User: I'm looking at a face of a small bacterial protein where a helix studded with lysines runs beside an oily patch on neighbouring strands. A nanobody covers it. What are the two chains?
Target, a putative Se/S carrier protein-like domain-containing protein from Treponema: MKNYYVFLPDSKTALKLYGLIKKEGIKCTMAPTPREAEACCGVSILYYDFSDTDKIKEIIEEEGIKISKFWESEKIFNPERNKFC
Starting nanobody: QVQLVESGGGLVQAGGSLRLSCAASGRTSGLLLDGWFRQAPGKEREFVAVVDLLMDDPDYAHSVKGRFTISRDNAKNTVYLQMNSLKPEDTAVYYCAVLVRGSGGRFEIYWGQGTQVTVSS

The predicted pose of the binder on its target:
Amino acid sequence: MKNYYVFLPDSKTALKLYGLIKKEGIKCTMAPTPREAEACCGVSILYYDFSDTDKIKEIIEEEGIKISKFWESEKIFNPERNKFC
Amino acid sequence: QVQLVESGGGLVQAGGSLRLSCAASGRTSGLLLDGWFRQAPGKEREFVAVVDLLMDDPDYAHSVKGRFTISRDNAKNTVYLQMNSLKPEDTAVYYCAVLVRGSGGRFEIYWGQGTQVTVSS
Repeated sequence: MKNYYVFLPDSKTALKLYGLIKKEGIKCTMAPTPREAEACCGVSILYYDFSDTDKIKEIIEEEGIKISKFWESEKIFNPERNKFC
Repeated sequence: QVQLVESGGGLVQAGGSLRLSCAASGRTSGLLLDGWFRQAPGKEREFVAVVDLLMDDPDYAHSVKGRFTISRDNAKNTVYLQMNSLKPEDTAVYYCAVLVRGSGGRFEIYWGQGTQVTVSS
């Protein structure tokens, strides 16, 4: 099982993209950027189904949203691992 | 927890204006952002506008850019949405939202109860 992320430059951009993705009925949440992928204190949108990636890319392009990158993890979820920033 | 109370909704003719307010109370110490979302009947809730506490460079959905202005009174923990040049397609329940970063580093979104905006032609 993998988790999929869109890394974003700031919280305003993250909330905007979150809302646009949720409008399409896609399951997602705002999450800290995983430490194994980036230094500290980043903001991301976490989503769970790879098949949603193309729609998310369409939204990003249509709305002119600046992102850092797409990223995926080999995920064994540990809710406590993202506490420290 | 954060409590949010929206006000200022109502019925207005196309081309008219309304100003929505949202007062935040409770545990606001981790507050990062305020936003407005809206939900028309039978549709998903959609993003409208967002602003941070510095109020520089607010952001808007493409459909409202140039017509709506989000602002904040930091002393009152109150966010506003000035809606000008209203169209029938703006008819929706408008929800205030706040993004808070809790002590565990998690993001939490708190929602108001919503205020109805109805734009007649």

Advisor: Number each chain sequentially from its first residue, not by an antibody scheme. Every structure and every verdict on binding here is computed; nothing has been measured. In the starting model, the binder's D52, D57 and D59 (CDR2) face the target's K12 and K16, while its F107 (CDR3) lies against the target's M30, A31, P32 and V43. Framework residues F47 and E46 reach K16 and K23.

User: Round one pairs L33A in CDR1 with V100S in CDR3. L33 touches the target's S11, K12 and L15; V100 has no steady contact. Is binding preserved?

Advisor: Preserved and improved, by prediction, so this becomes the parent sequence. A33 keeps S11 and K12 but gives up L15. Nearby, V50 reaches K16 and L99 reaches S11, though E46 loses its salt bridge with K23. The smaller alanine may let its neighbours settle better, but the share due to V100S is unknown.

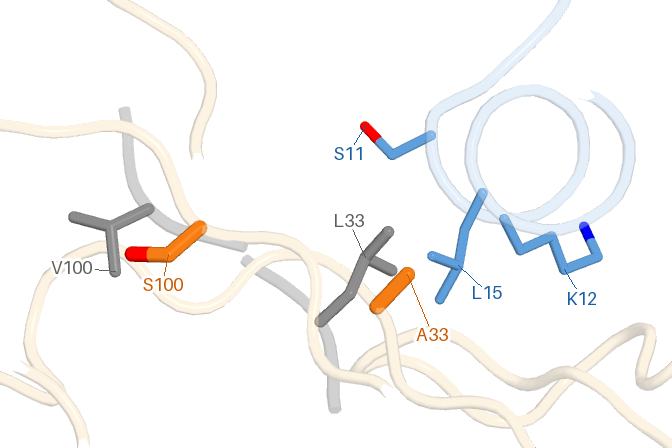
L33A and V100S in close-up, with the old side chains gray, the new ones orange and the target's S11, K12 and L15 blue. Throughout, dashed lines are the polar contacts of just the one model drawn; only those that persist from model to model count as bonds in the text.

User: Next come V50I in CDR2 and L99F in CDR3. V50 now touches K12 and K16; L99 touches S11, L15 and M30. Is complex formation favoured or disfavoured?

Advisor: Strongly disfavoured, according to the model, and the parent sequence stands. Neither new residue can be placed reliably against the target. Both edits keep an oily side chain but enlarge it, so excess bulk is a possible cause. The pair doesn't show which edit matters more.

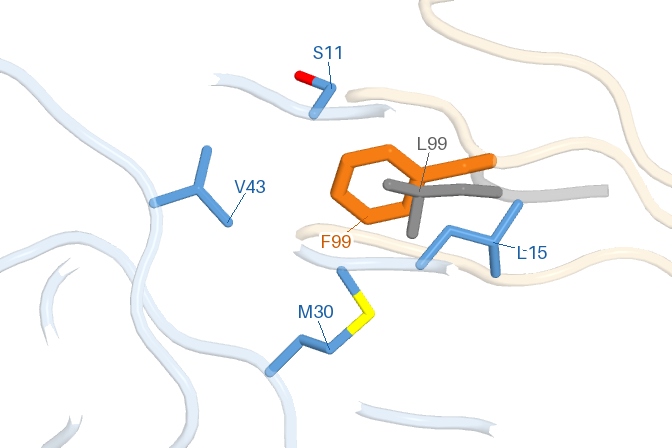
L99F in close-up, with the target's S11, L15, M30 and V43.

User: Round three is P58T in CDR2 with G104N in CDR3. Neither old residue has a steady contact. Would this variant bind less well than the parent sequence?

Advisor: No, it is expected to bind better, and both edits are carried forward. T58 grazes K12 and N104 grazes K83. The clearer change is at the binder's D57, which gains a salt bridge with K12 while sitting near the like-charged D10. That new charge pairing may help, whichever edit brings it about.

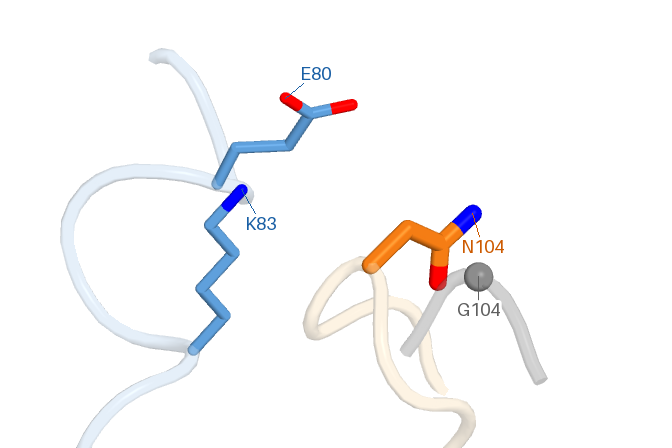
G104N in close-up, with the target's E80 and K83.

User: Now D59Y in CDR2 and F107R in CDR3. D59 packs on K16 and forms a salt bridge with it; F107 packs on M30, A31, P32 and V43. Does affinity stay intact?

Advisor: No, predicted affinity drops sharply, and the parent sequence is kept. The new residues have no dependable placement. One edit removes a negative charge facing a lysine, and the other brings a positive charge to an oily patch. Either could be costly, and the round can't separate them.

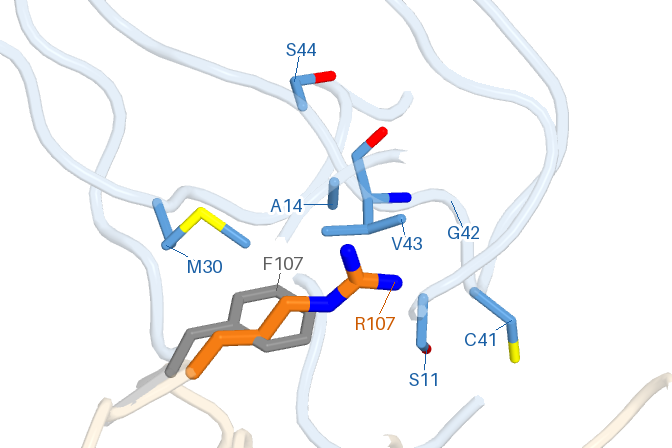
F107R laid onto the earlier design's pose, with the target's S11, A14, M30, C41, G42, V43 and S44.

User: Round five changes two CDR3 residues, R106V and I109W. R106 has no steady contact, while I109 packs on L15, Y18 and M30. Does binding get better or worse?

Advisor: Much worse, most likely, so the parent sequence is unchanged. The model gives no trustworthy position for either new side chain. Tryptophan is far larger than isoleucine and may not fit there, but R106V changes too, so the blame is shared.

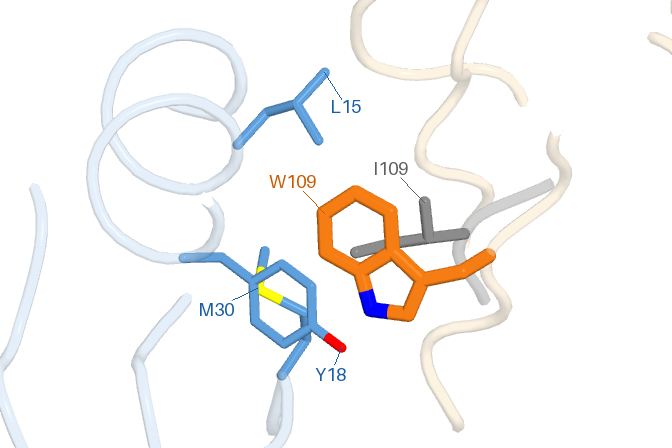
I109W laid onto the earlier design's pose, with the target's L15, Y18 and M30.

User: D59 comes up again, this time as D59H, together with S103G in CDR3. D59 still holds its salt bridge with K16; S103 has no steady contact. Does this hurt the binder?

Advisor: Yes, the prediction is a large loss, and the edits are dropped. No reliable contacts can be read for H59 or G103. Histidine lacks aspartate's negative charge, so losing the attraction to K16 is a likely factor, though S103G could contribute.

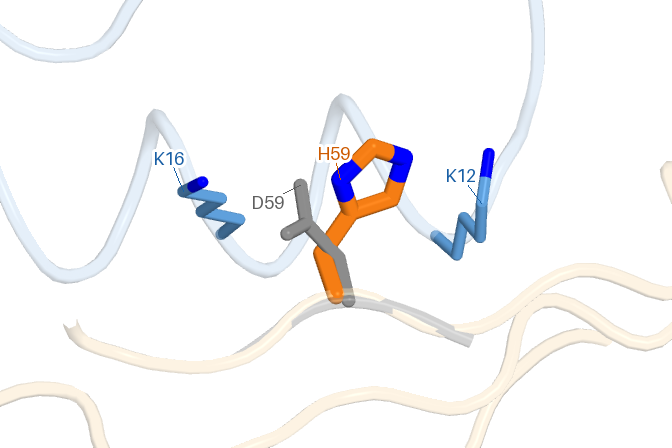
D59H laid onto the earlier design's pose, with the target's K12 and K16.

User: Round seven is G105Q with R106L, both in CDR3. G105 lightly touches P32, and R106 touches nothing steadily. Is binding preserved?

Advisor: No, it's reduced in the model, and the parent sequence stays. Q105 does pack on K83, while L106 finds no steady partner. The contacts don't explain the loss: here a gained contact comes with weaker predicted binding.

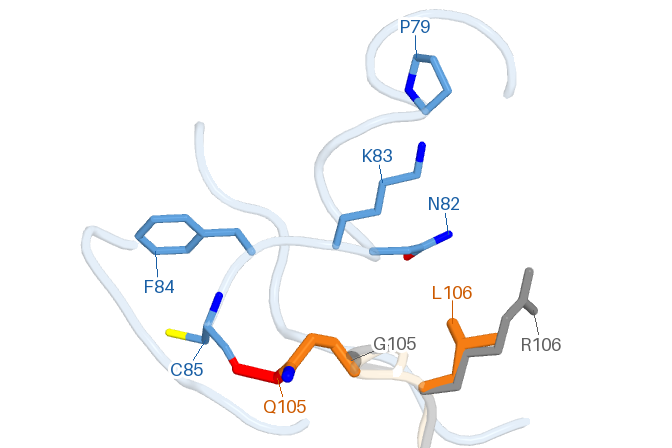
G105Q and R106L in close-up, with the target's P79, N82, K83, F84 and C85.

User: Then R106D and F107L, again in CDR3. R106 has no steady contact; F107 packs on M30, A31, P32 and V43. Is complex formation favoured?

Advisor: Favoured, by prediction, and this becomes the new parent sequence. L107 keeps all four of F107's contacts, and D106 lightly touches P32, F77 and P79. The binder's R101 also packs on C41, and its side chain hydrogen-bonds to that residue's backbone. Leucine probably suits the patch because it is still oily; how much R106D adds is open.

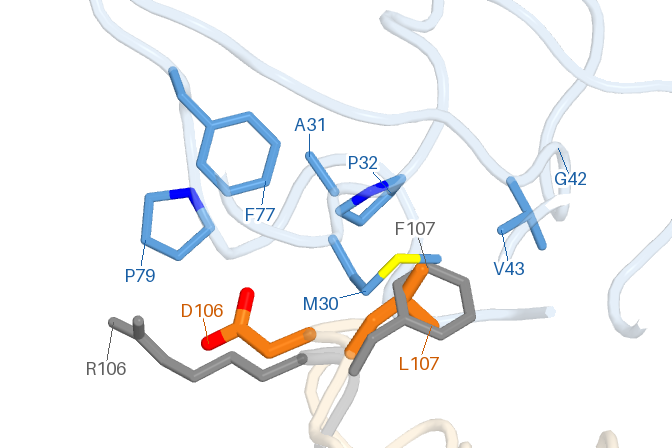
R106D and F107L in close-up, with the target's M30, A31, P32, G42, V43, F77 and P79.

User: Round nine combines S103T and I109F in CDR3. S103 now grazes K83, and I109 packs on L15, Y18 and M30. Would this bind less well than the parent sequence?

Advisor: Yes, far less well in the prediction, so the parent sequence holds. Yet F109 packs on the same three target residues, and T103 loses only a light touch. The contacts don't account for so large a drop. Phenylalanine's greater size is one suspect, not a demonstrated cause.

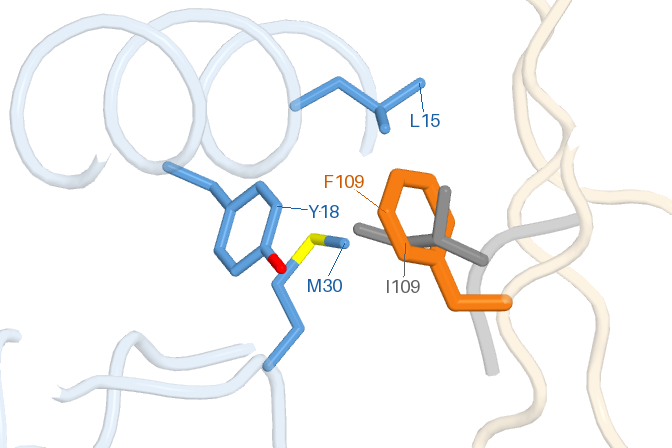
I109F in close-up, with the target's L15, Y18 and M30.

User: What about A97Y with L99M, both in CDR3? A97 lightly touches L15, and L99 packs on S11 and M30. Is affinity intact?

Advisor: No, modelled affinity falls steeply, and neither edit is kept. Neither new residue is placed with confidence. Swapping alanine for tyrosine adds a lot of bulk, which may crowd the interface, but the effect of L99M can't be separated from it.

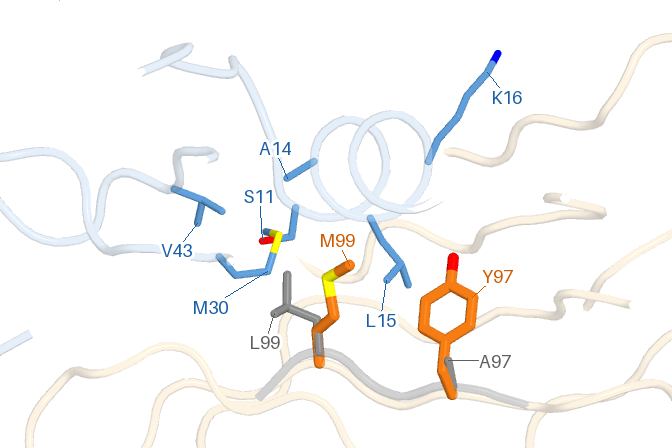
A97Y and L99M laid onto the earlier design's pose, with the target's S11, A14, L15, K16, M30 and V43.

User: I109W returns with a different partner, T58Y in CDR2. I109 has its usual contacts with L15, Y18 and M30; T58 grazes K12. Better or worse?

Advisor: Worse, most likely, and by a wide margin; the parent sequence remains. Again the new side chains have no reliable position. I109W has now failed in two different pairings, which fits the idea that tryptophan is too large here, although it has never been tried alone.

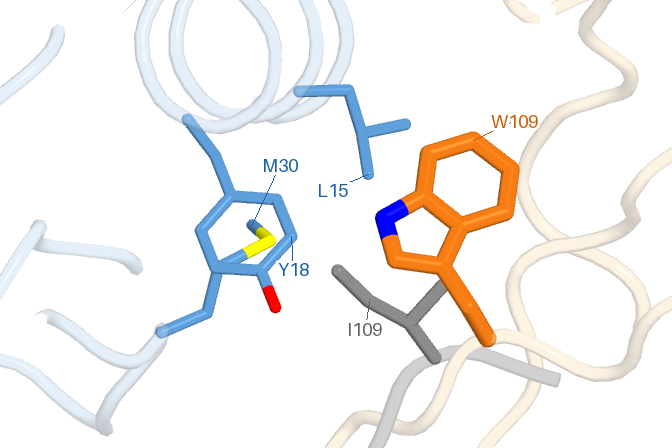
I109W in close-up, with the target's L15, Y18 and M30.

User: Round twelve replaces two CDR2 acids, with D52P and D57L. D52 packs on K12, and its side chain hydrogen-bonds to K12's backbone. D57 packs on K12 and forms a salt bridge with it. Both sit near D10. Does this hurt binding?

Advisor: Yes, severely, according to the model, and the parent sequence is retained. No confident contacts remain to be read at either position. The edits remove two negative charges beside K12, a plausible reason for the loss even with the like-charged D10 close by.

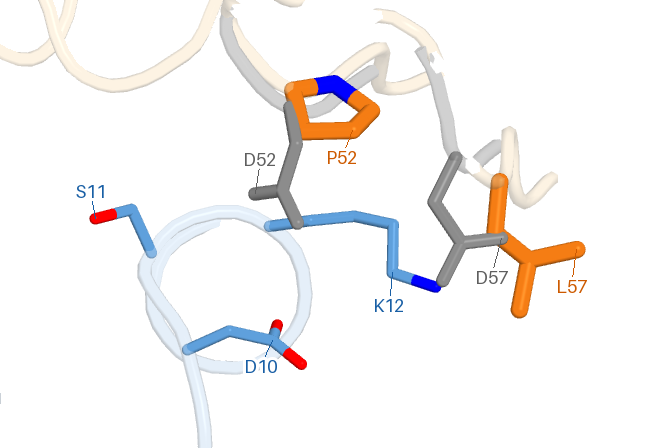
D52P and D57L in close-up, with the target's D10, S11 and K12.

User: A gentler change at D57, then: D57S, alongside D106P in CDR3. D57 has the same K12 contacts, and D106 lightly touches P32, F77 and P79. Is binding preserved?

Advisor: No, it's predicted to be reduced, though less drastically than in the last round. The parent sequence stays. S57 still packs on K12 and hydrogen-bonds to it, but an uncharged serine can't form the salt bridge. P106 has no steady contact, and R101 no longer packs on C41. Either edit could be responsible.

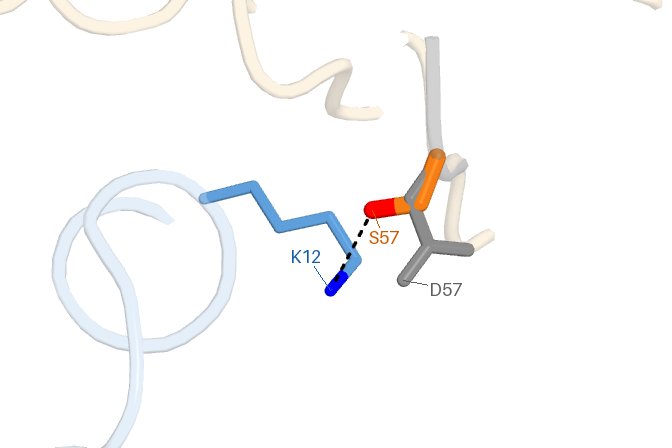
D57S in close-up, with the target's K12.

User: Next, two tyrosines: L32Y in CDR1 and D52Y in CDR2. L32 lightly touches S11 and V43; D52 still packs on K12 and hydrogen-bonds to its backbone. Is the complex favoured or disfavoured?

Advisor: Strongly disfavoured in the prediction, so nothing changes in the parent sequence. Neither tyrosine has a dependable placement. D52Y gives up a negative charge next to a lysine, which may matter, but L32Y adds bulk and polarity of its own.

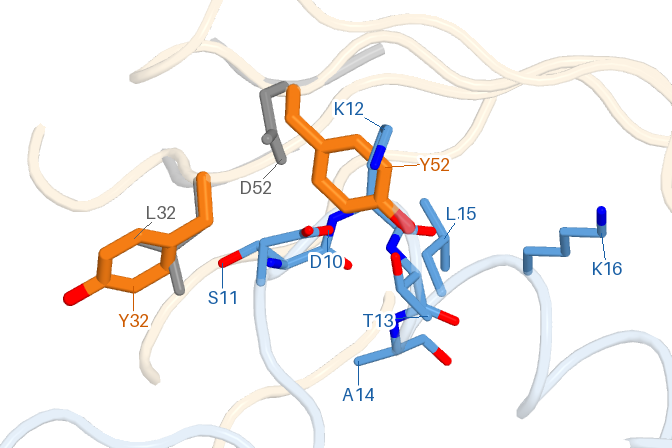
L32Y and D52Y laid onto the earlier design's pose, with the target's D10, S11, K12, T13, A14, L15 and K16.

User: Round fifteen is L31R in CDR1 with G102L in CDR3. Neither old residue has a steady contact. Would the variant bind less well?

Advisor: No, it is expected to bind better, and it becomes the parent sequence. R31 and L102 don't touch the target steadily either, and V50 even loses its packing on K16. The contacts leave this gain unexplained.

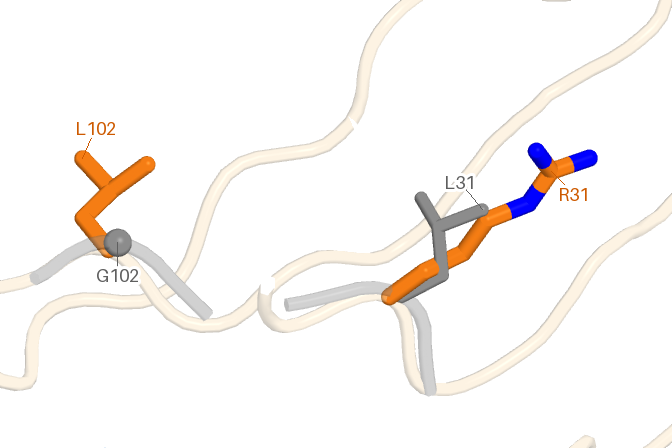
L31R and G102L in close-up, with no target residue near enough to be drawn.

User: D57S reappears, now with D34H in CDR1. D57 packs on K12 and forms its salt bridge; D34 lightly touches L15. Is affinity intact?

Advisor: Yes, predicted affinity is about the same, but with no gain the parent sequence is kept. S57 again packs on K12 and hydrogen-bonds to it, while H34 has no steady contact. A small polar residue may partly stand in for the acid at 57, unless D34H is masking a cost.

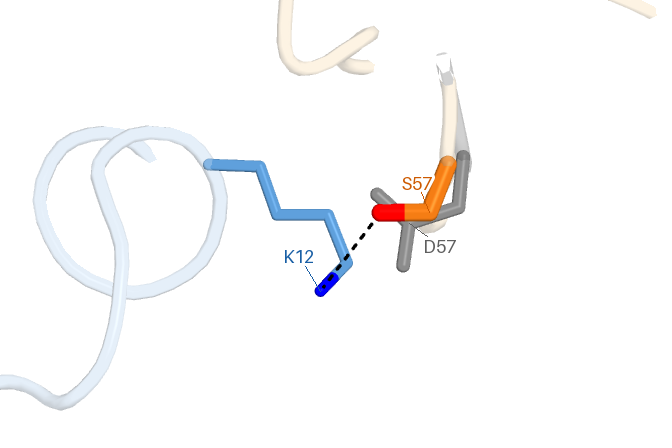
D57S in close-up, with the target's K12.

User: D106P is also back, with T28I in CDR1. D106 grazes P32, and T28 has no steady contact. Better or worse?

Advisor: Much worse, most likely, and the parent sequence stands. Neither I28 nor P106 touches the target steadily. R101 gains packing on P32, but D57 loses its salt bridge with K12 and I109 loses L15. Those losses may contribute; how the edits cause them isn't clear.

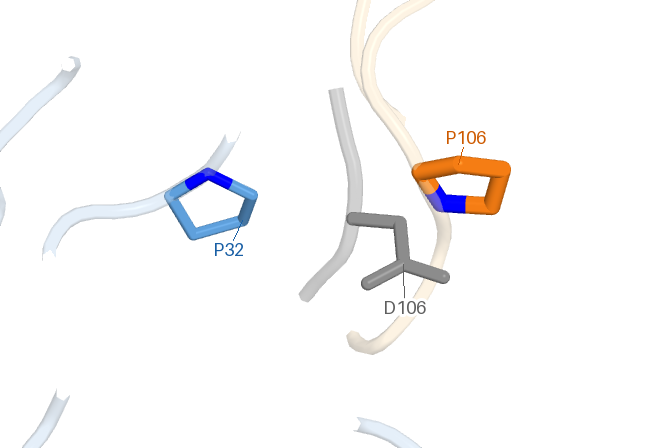
D106P in close-up, with the target's P32.

User: Last, D57S with L99R in CDR3. D57 has its K12 salt bridge, and L99 packs on S11 and M30. Does this hurt binding?

Advisor: Yes, badly, by prediction, and the parent sequence is unchanged. Neither new residue is reliably placed. D57S came at no clear cost beside D34H, so suspicion falls on L99R, which puts a positive charge where an oily side chain had packed. That remains an inference.

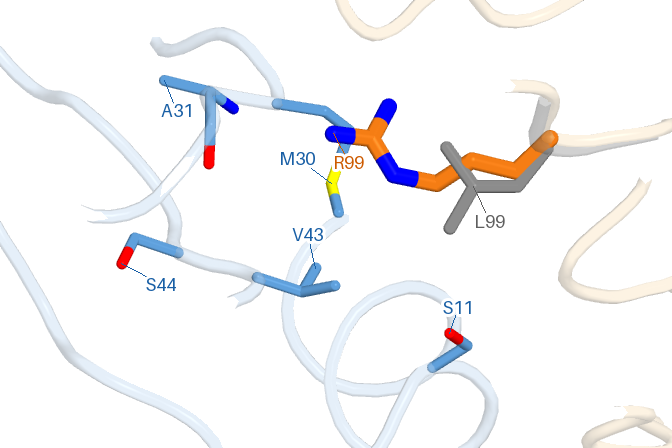
L99R laid onto the earlier design's pose, with the target's S11, M30, A31, V43 and S44.

User: So which design comes out best?

Advisor: The parent sequence from round fifteen. It is predicted to bind far better than the start, and it carries L31R, L33A, P58T, V100S, G102L, G104N, R106D and F107L.
Best design: QVQLVESGGGLVQAGGSLRLSCAASGRTSGRLADGWFRQAPGKEREFVAVVDLLMDDTDYAHSVKGRFTISRDNAKNTVYLQMNSLKPEDTAVYYCAVLSRLSNGDLEIYWGQGTQVTVSS

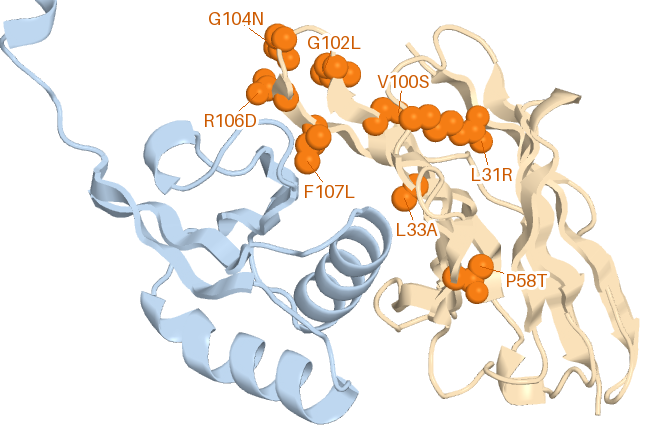
The whole final complex, target pale blue and binder pale orange, with side chains that differ from the start shown as orange spheres.

User: What does this target want from a binder?

Advisor: The predictions favor acids in CDR2 facing the helix's lysines: D52 and D57 at K12, and D59 at K16. Every pair that replaced D52 or D59 lost heavily. Position 57 is more forgiving, since serine's results depended on its partner.

In CDR3, they favor oily side chains of moderate size: L99 against S11 and M30, L107 against M30, A31, P32 and V43, and I109 against L15, Y18 and M30. Avoid arginine at 99 or 107, and be wary of aromatics at 99 and 109. Even methionine at 99 sat in a failing pair. At 33, small alanine came with a gain.

Keep the framework's F47 on K16 and E46 on K23; neither was varied here. Aspartate at 106 arrived with a gain, and proline there lost in both pairings. Since nearly all these lessons come from paired edits, they are leads to test one at a time. Positions 31 and 102 add a caution: predicted binding can shift without any new contact to explain it.